Client: A tryptophan on a strand marks this site on the HicB-like antitoxin, a domain-containing protein from a bacterial toxin-antitoxin system. I have a nanobody design against it.
The target reads: MNYKAVIHPEPDGGFWGEIPALAGCYSQGETVEELMVNLREAATGYLEVLRAEGRTPDPEVQILELAV
The nanobody starts as: QVQLVESGGGVVQTGDSLMLSCTVSGHIGYIIGMGWFRQTPRKQREFVAAIYVGSGRTIYGNSVKGRFTVSRDNAKNMVYLRMNSLKPEDTAVYFCAVSALEPTSSGGPGVEFYWGQGTQVTVSS

This is the structural model for those sequences.
């Protein structure tokens, strides 16, 4: 299953990120590529906890563009 | 219900240390992770640090790496932020955040996210 990630540049360089469908799933990286690897690892662990506790993940979020 | 209350904020000098704590109270389910964010008068929320309960993995924002340490007390559902070598730029309201499984039976809603009231940290030059 694919999840959408939100990437935030940090003022001092690097990035932190989150997965909106997985509340509290965060990571950090010096590059976007590194952050994506770290987010995949964090998400994998997150989903393993849900499965071990007999829970299903929340549905994938939608991201829409709104013209202004 | 579940409440998160931060404590340990205050006014300190450049170079000082502080320790923030966050007490989780109420009927909370299995905690997945705990973390800290901060917000300044400039209104931009900034990720500070997080710790995952299962793996013990910690994550830090670049502006605090090497100076701040996030930790938790497994027995007491508490998360801490040790802040060393504080700078005026660290001045902010600090919020703890917790993600946890909803305490209902299996097949119920998934994960709950909780946010604290905030504690002010002010670092004077």
């Amino acid at each position: 299953m694919n999840y959408k990630a939100v990437i935030h540049p940090e003022p001092d360089g690097g990035f932190w990120g989150e997965i909106p469908a997985l509340a509290g799933c965060y990571s950090q990286g010096e590059t976007v590529e590194e952050l994506m690897v770290n987010l995949r690892e964090a998400a994998t662990g997150y989903l393993e906890v849900l499965r071990a506790e007999g829970r299903t993940p929340d549905p994938e979020v939608q991201i829409l563009e709104l013209a202004v | 219900q579940v409440q998160l209350v931060e404590s340990g904020g205050g006014v300190v000098q450049t170079g000082d240390s502080l320790m923030l704590s966050c007490t989780v109270s109420g009927h909370i389910g299995y905690i997945i992770g705990m973390g800290w964010f901060r917000q300044t008068p400039r209104k931009q929320r900034e990720f500070v640090a997080a710790i995952y309960v299962g793996s013990g993995r910690t994550i830090y924002g670049n502006s605090v790496k090497g100076r701040f340490t996030v930790s938790r007390d497994n027995a007491k559902n508490m998360v801490y932020l040790r802040m060393n070598s504080l700078k005026p730029e660290d001045t902010a309201v600090y919020f703890c955040a917790v993600s946890a499984l909803e305490p209902t039976s299996s097949g119920g809603p998934g994960v709950e996210f909780y946010w604290g009231q905030g504690t002010q940290v002010t670092v004077s030059s």

Consultant: That tryptophan is target W16, which, with target Y26, lies against binder F37 and F47. Numbering runs sequentially along each chain, not by an antibody scheme. Every structure and outcome here is computed, not measured.

Client: In the first trial, binder Y52 in CDR2 touches target A42 and hydrogen-bonds to the backbone of G24 and Y26. With Y52S, which way would binding move?

Consultant: Sharply downward, by prediction, with no reliable pose. Serine is probably too small to fill the space beside A42.

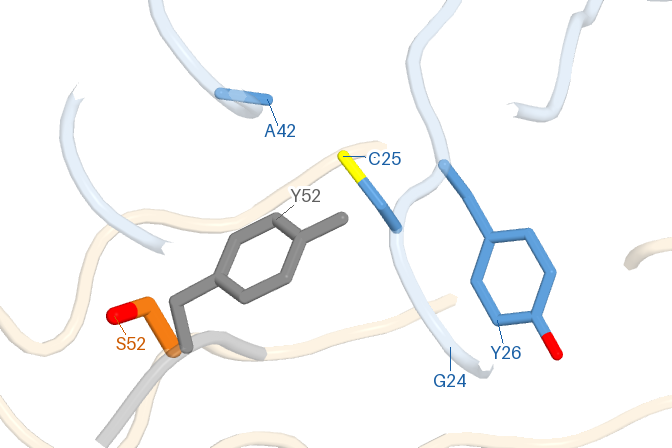
Y52S by target G24, C25, Y26 and A42, with the old side chain gray, the new one orange and target residues blue. Throughout, dashed lines are the polar contacts of just the one model drawn; the text goes by what most predictions agree on, which may be fewer bonds.

Client: Can I order Y52H, replacing that same tyrosine, without worrying about losing binding?

Consultant: No, predicted binding drops steeply and the pose is uncertain. A ring alone seems insufficient, perhaps because histidine is smaller and more polar.

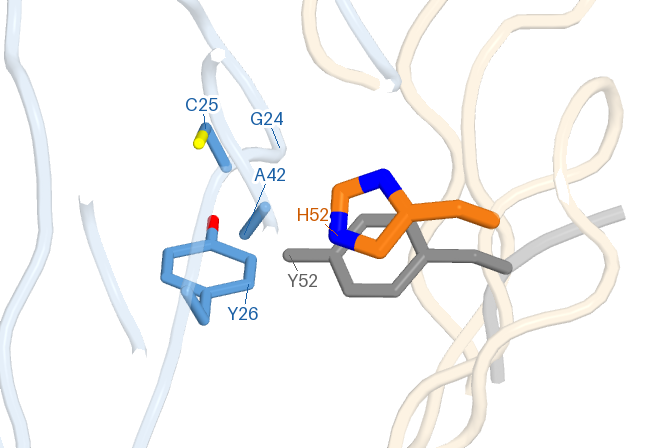
Y52H with target G24, C25, Y26 and A42.

Client: Binder S105 in CDR3 grazes target R55. Would S105R be preferred over the starting design?

Consultant: No, they are predicted to bind about equally. The arginine finds no lasting partner and probably faces solvent.

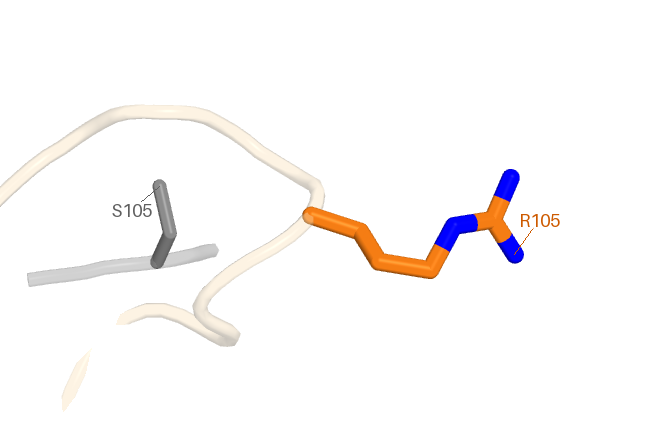
S105R, with no target residue near enough to draw.

Client: Binder I32 in CDR1 rests against target Y46. Where would I32Y take binding?

Consultant: Far downward, the prediction says, and no clear pose emerges. Tyrosine may be too bulky beside that helix.

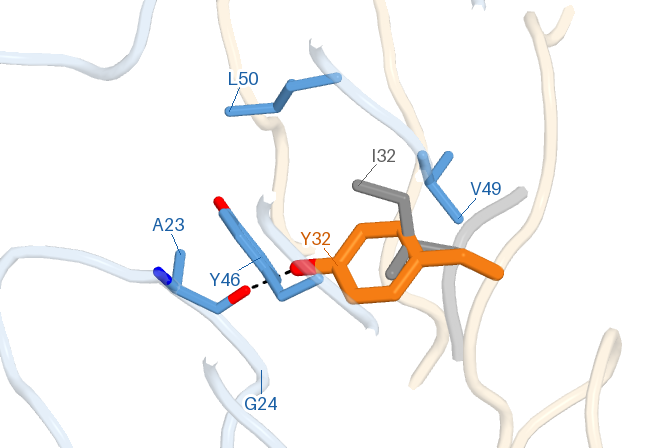
I32Y among target A23, G24, Y46, V49 and L50.

Client: Binder R57 in CDR2 lies against target E41 and forms a salt bridge with it, while L101 in CDR3 touches target E53 and R55. Is R57K+L101T safe to order?

Consultant: Yes, predicted binding improves, making this the best design so far. Lysine keeps the salt bridge, threonine touches R55, and binder V111 gains contact with target L50. A smaller residue at 101 may let the loop settle closer, but neither replacement can be credited alone.

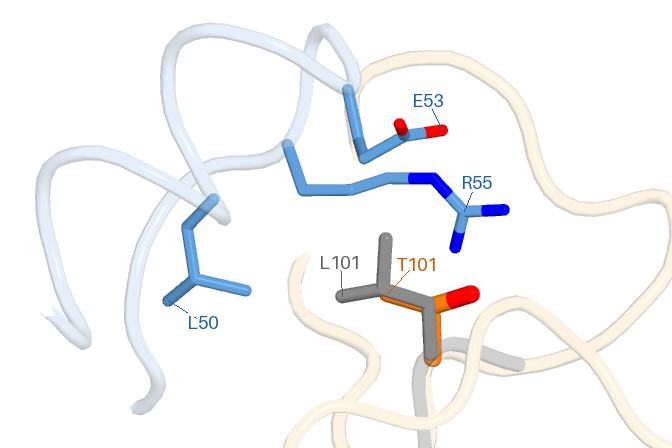
L101T with target L50, E53 and R55.

Client: Binder G110 in CDR3 hydrogen-bonds through its backbone to target D58. Would G110Y beat the best design so far?

Consultant: No, it is predicted to bind far worse, without a dependable pose. The loop may need glycine's flexibility or small size.

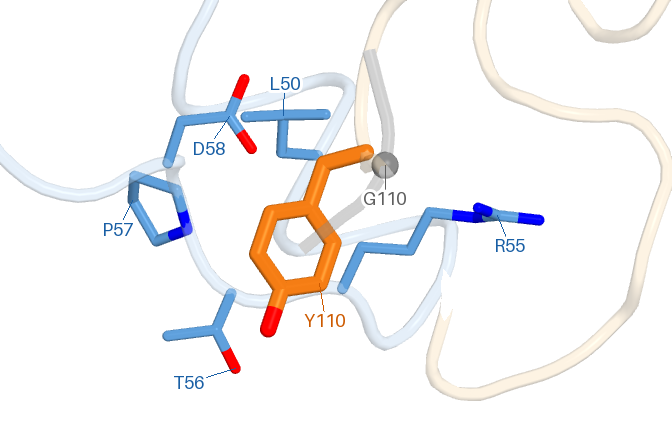
G110Y near target L50, R55, T56, P57 and D58.

Client: And with G110R, at that same glycine next to target D58, which way does binding go?

Consultant: Steeply down in the prediction, again with no settled pose. Even a charge opposite to the aspartate's does not help, which suggests that large side chains fit poorly here.

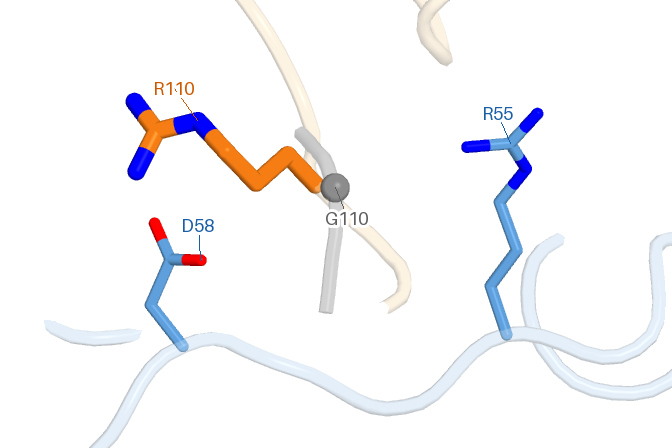
G110R with target R55 and D58.

Client: Binder K57 has its salt bridge to target E41, and S99 in CDR3 just brushes target A23 and G24. Can I order K57Y+S99N without losing binding?

Consultant: No, expect a large loss, with no trustworthy pose. Tyrosine cannot form the salt bridge and asparagine may crowd the target's loop. Either could be responsible.

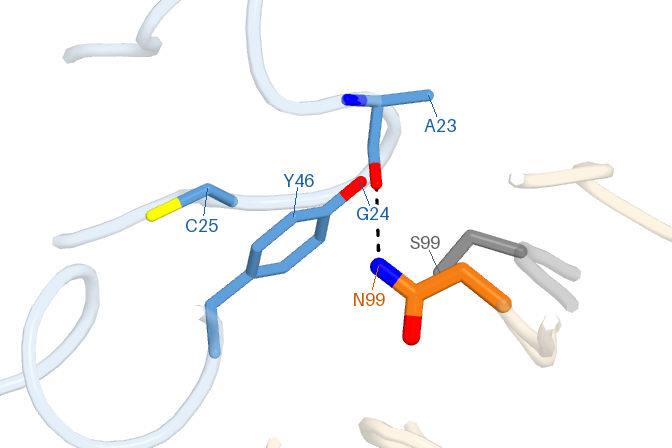
S99N with target A23, G24, C25 and Y46.

Client: Binder T101 sits against target R55. Would T101R be preferred?

Consultant: No, the best design so far is predicted to bind much better, and the variant has no convincing pose. A long, positive side chain beside R55 plausibly brings repulsion and crowding.

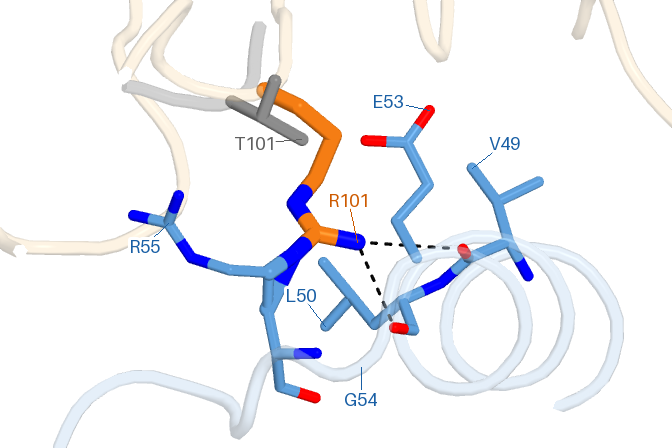
T101R near target V49, L50, E53, G54 and R55.

Client: Binder G54 in CDR2 has no consistent target contact. Which direction would G54F move binding?

Consultant: Upward, by prediction, so it is carried forward. The ring lies on target G45, Y46 and V49, and binder T101 gains contact with target E53. Since G45 has no side chain, the helix probably offers a shallow hydrophobic patch for phenylalanine to cover.

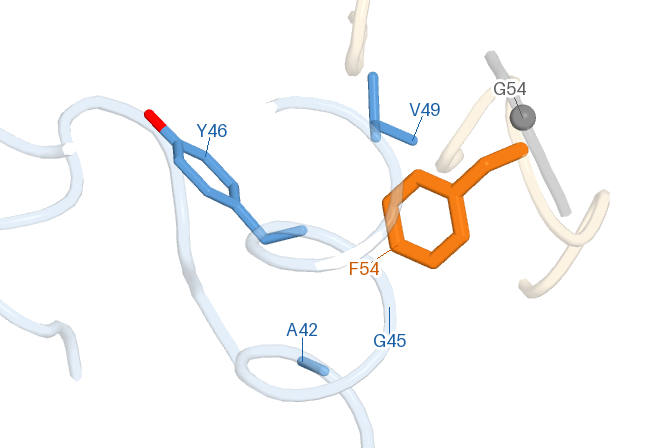
G54F with target A42, G45, Y46 and V49.

Client: Binder G33 in CDR1 also lacks a regular partner. Can I order G33S without worry?

Consultant: Yes, binding is expected to improve, and this becomes the best design so far. Serine hydrogen-bonds to the backbone of target G24. Binder S99 gains a bond to the backbone of target A23, and binder A50 meets target Y26, which binder F113 leaves. A small hydroxyl seems well suited to this loop's exposed backbone.

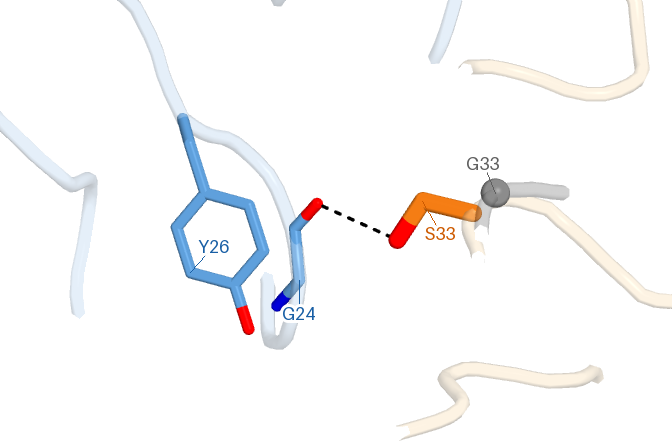
G33S with target G24 and Y26.

Client: Binder T101 now touches target E53 and R55, and G108 in CDR3 skims target G54, R55 and T56. Would T101F+G108R engage the target better?

Consultant: No, it is predicted to bind worse. Phenylalanine adds contact with target V49 and L50, while the arginine only grazes R55. But binder Y30, V111 and F113 lose target E53, L50 and G24 respectively. The ring may displace its neighbours, though the arginine could also contribute.

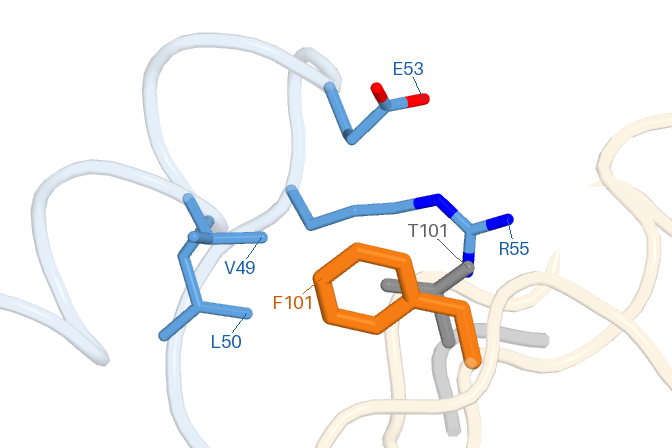
T101F with target V49, L50, E53 and R55.

Client: Binder I59 in CDR2 lies on target S27 and Q28, and P109 in CDR3 lightly touches target R55 and T56. Where does I59T+P109Q move binding?

Consultant: Downward, the prediction says. Threonine keeps S27 and trades packing on Q28 for a bond to its backbone. Glutamine only brushes T56, and binder N62 loses its hydrogen bond to target E30. This trial cannot separate the two replacements.

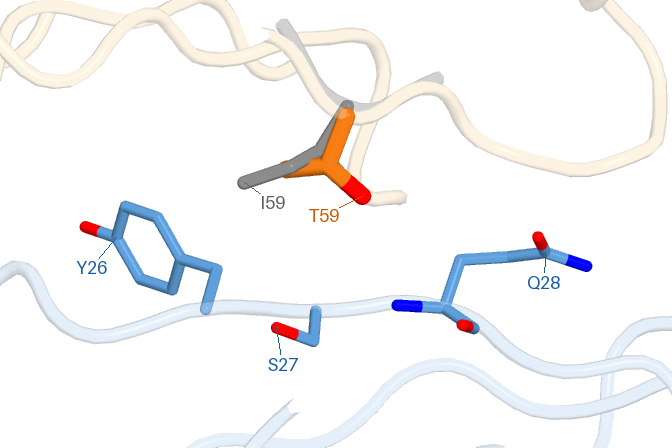
I59T with target Y26, S27 and Q28.

Client: Binder Y52 now rests on target C25 and A42 and bonds to the backbone of Y26. Can I order Y52L without losing binding?

Consultant: Yes, predicted binding holds about steady, though the best design so far stays as it is. Leucine keeps only A42, while binder S33 gains packing on target G24 and binder F113 loses it. Given the serine and histidine results, hydrophobic bulk may matter more than the hydrogen bond. Those trials used the starting design, however, so the newer contacts could be cushioning this replacement.

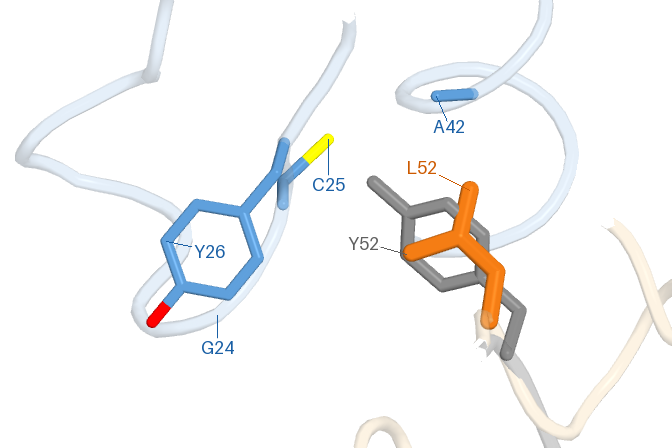
Y52L with target G24, C25, Y26 and A42.

Client: Would I59T alone, replacing the isoleucine on target S27 and Q28, be preferred?

Consultant: No, the isoleucine version is predicted to bind better. Threonine again touches S27 and bonds to the Q28 backbone, so it can cause a loss without P109Q. The new bond apparently does not repay the lost nonpolar packing.

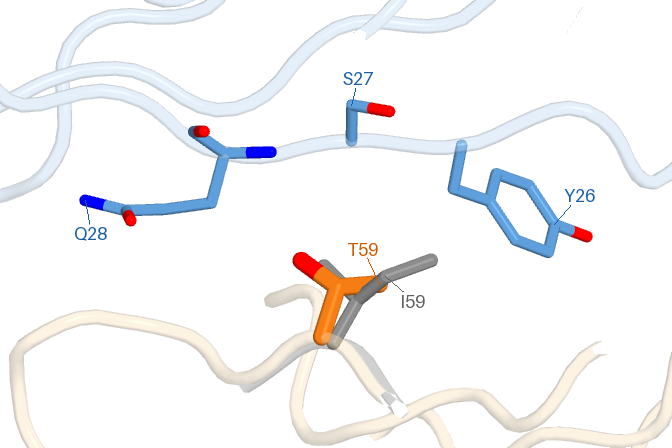
I59T on its own, with target Y26, S27 and Q28.

Client: Binder I32 contacts target Y46, and binder S99 bonds to the backbone of target A23. Which way would I32V+S99R go?

Consultant: Far downward in the prediction, with no credible pose. Arginine may not fit where serine does, and valine may reach Y46 less well, but their effects cannot be told apart.

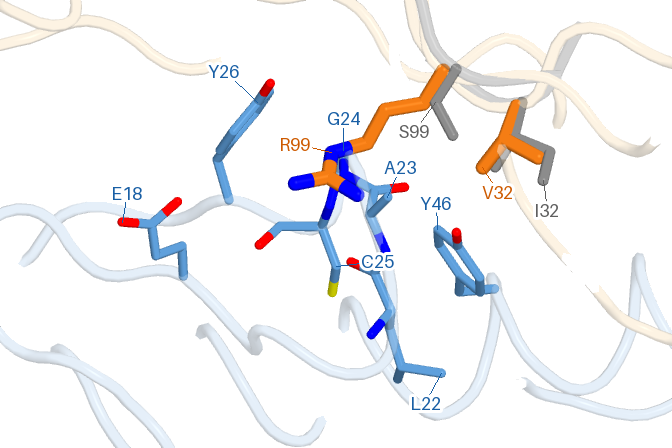
I32V+S99R near target A23, G24, C25, Y26 and Y46.

Client: In CDR3, binder P103 grazes target R55 and V111 touches target L50. Is P103R+V111T safe to order?

Consultant: Yes, binding is expected to stay about level, so the pair is not adopted. Arginine still only grazes R55. Threonine leaves L50 to touch and hydrogen-bond with target Y46, and binder S99 also bonds to Y46. The polar gains may simply offset the lost packing.

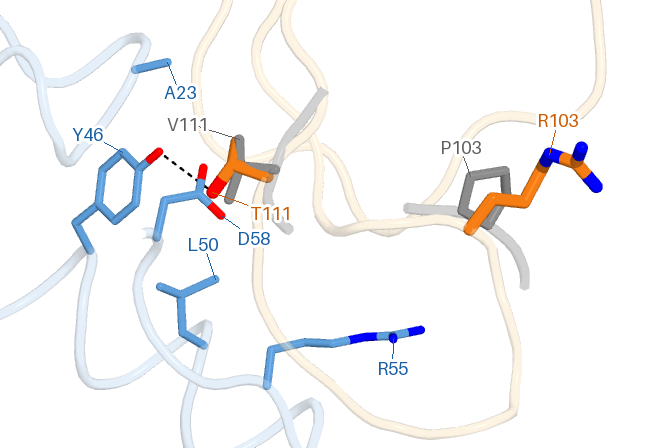
P103R+V111T near target A23, Y46, L50, R55 and D58.

Client: Binder S33 bonds to the backbone of target G24. Would S33D be preferred?

Consultant: No, serine is predicted to bind better. Aspartate touches G24 without that bond. Binder S99 gains a bond to the G24 backbone and binder G110 one to target D58, but binder T101 loses target E53 and binder F113 loses G24. A carboxylate probably cannot stand in for a hydroxyl donor, and is costly to bury.

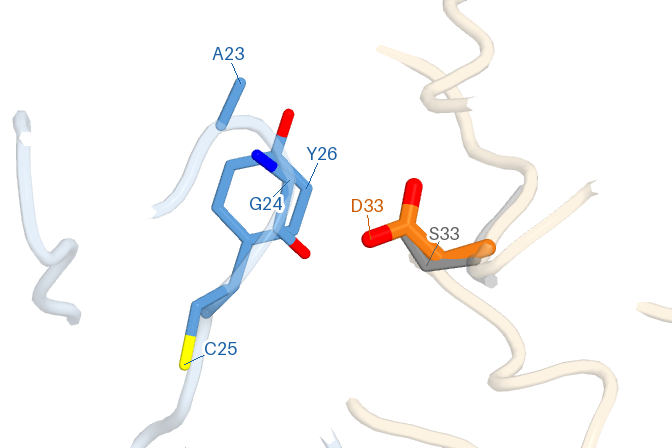
S33D with target A23, G24, C25 and Y26.

Client: Which design is best overall?

Consultant: The one carrying G33S+G54F+R57K+L101T. It is predicted to bind far better than the start, with moderate confidence in its interface.
Its sequence is: QVQLVESGGGVVQTGDSLMLSCTVSGHIGYIISMGWFRQTPRKQREFVAAIYVFSGKTIYGNSVKGRFTVSRDNAKNMVYLRMNSLKPEDTAVYFCAVSATEPTSSGGPGVEFYWGQGTQVTVSS

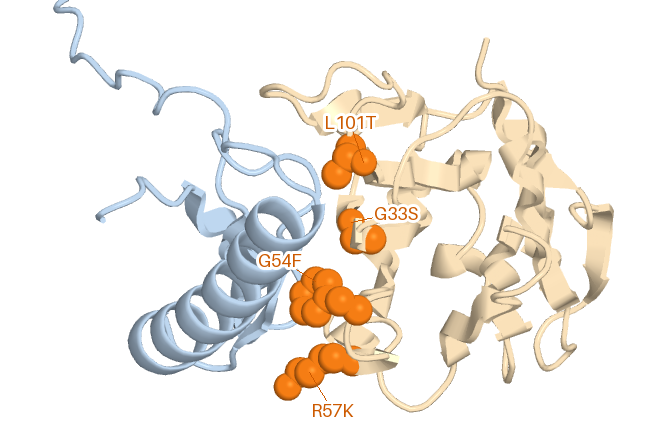
The whole final complex, target pale blue and binder pale orange, with side chains that differ from the start as orange spheres.

Client: So what does this target want from a binder?

Consultant: The predictions favor hydrophobic cover for the target's helix: binder F54 over G45, Y46 and V49, binder I32 against Y46, and tyrosine or leucine at binder 52 against A42. The target's loop at A23 and G24 suits small hydrogen-bonding side chains, here binder S33 and S99, while its strand at S27 and Q28 prefers isoleucine to threonine at binder 59.

Other modelled contacts go untested. Binder F37 and F47 cover target W16 and Y26, binder N62 and K65 pair with target Q28 and E30, and the backbone of binder E102 and T104 bonds to target R55.

The predictions also favor keeping glycine at binder 110 and, less certainly, a compact residue at 101 and lysine at 57. They argue against serine or histidine at binder 52, tyrosine at 32, aspartate at 33, arginine at 101 and large side chains at 110.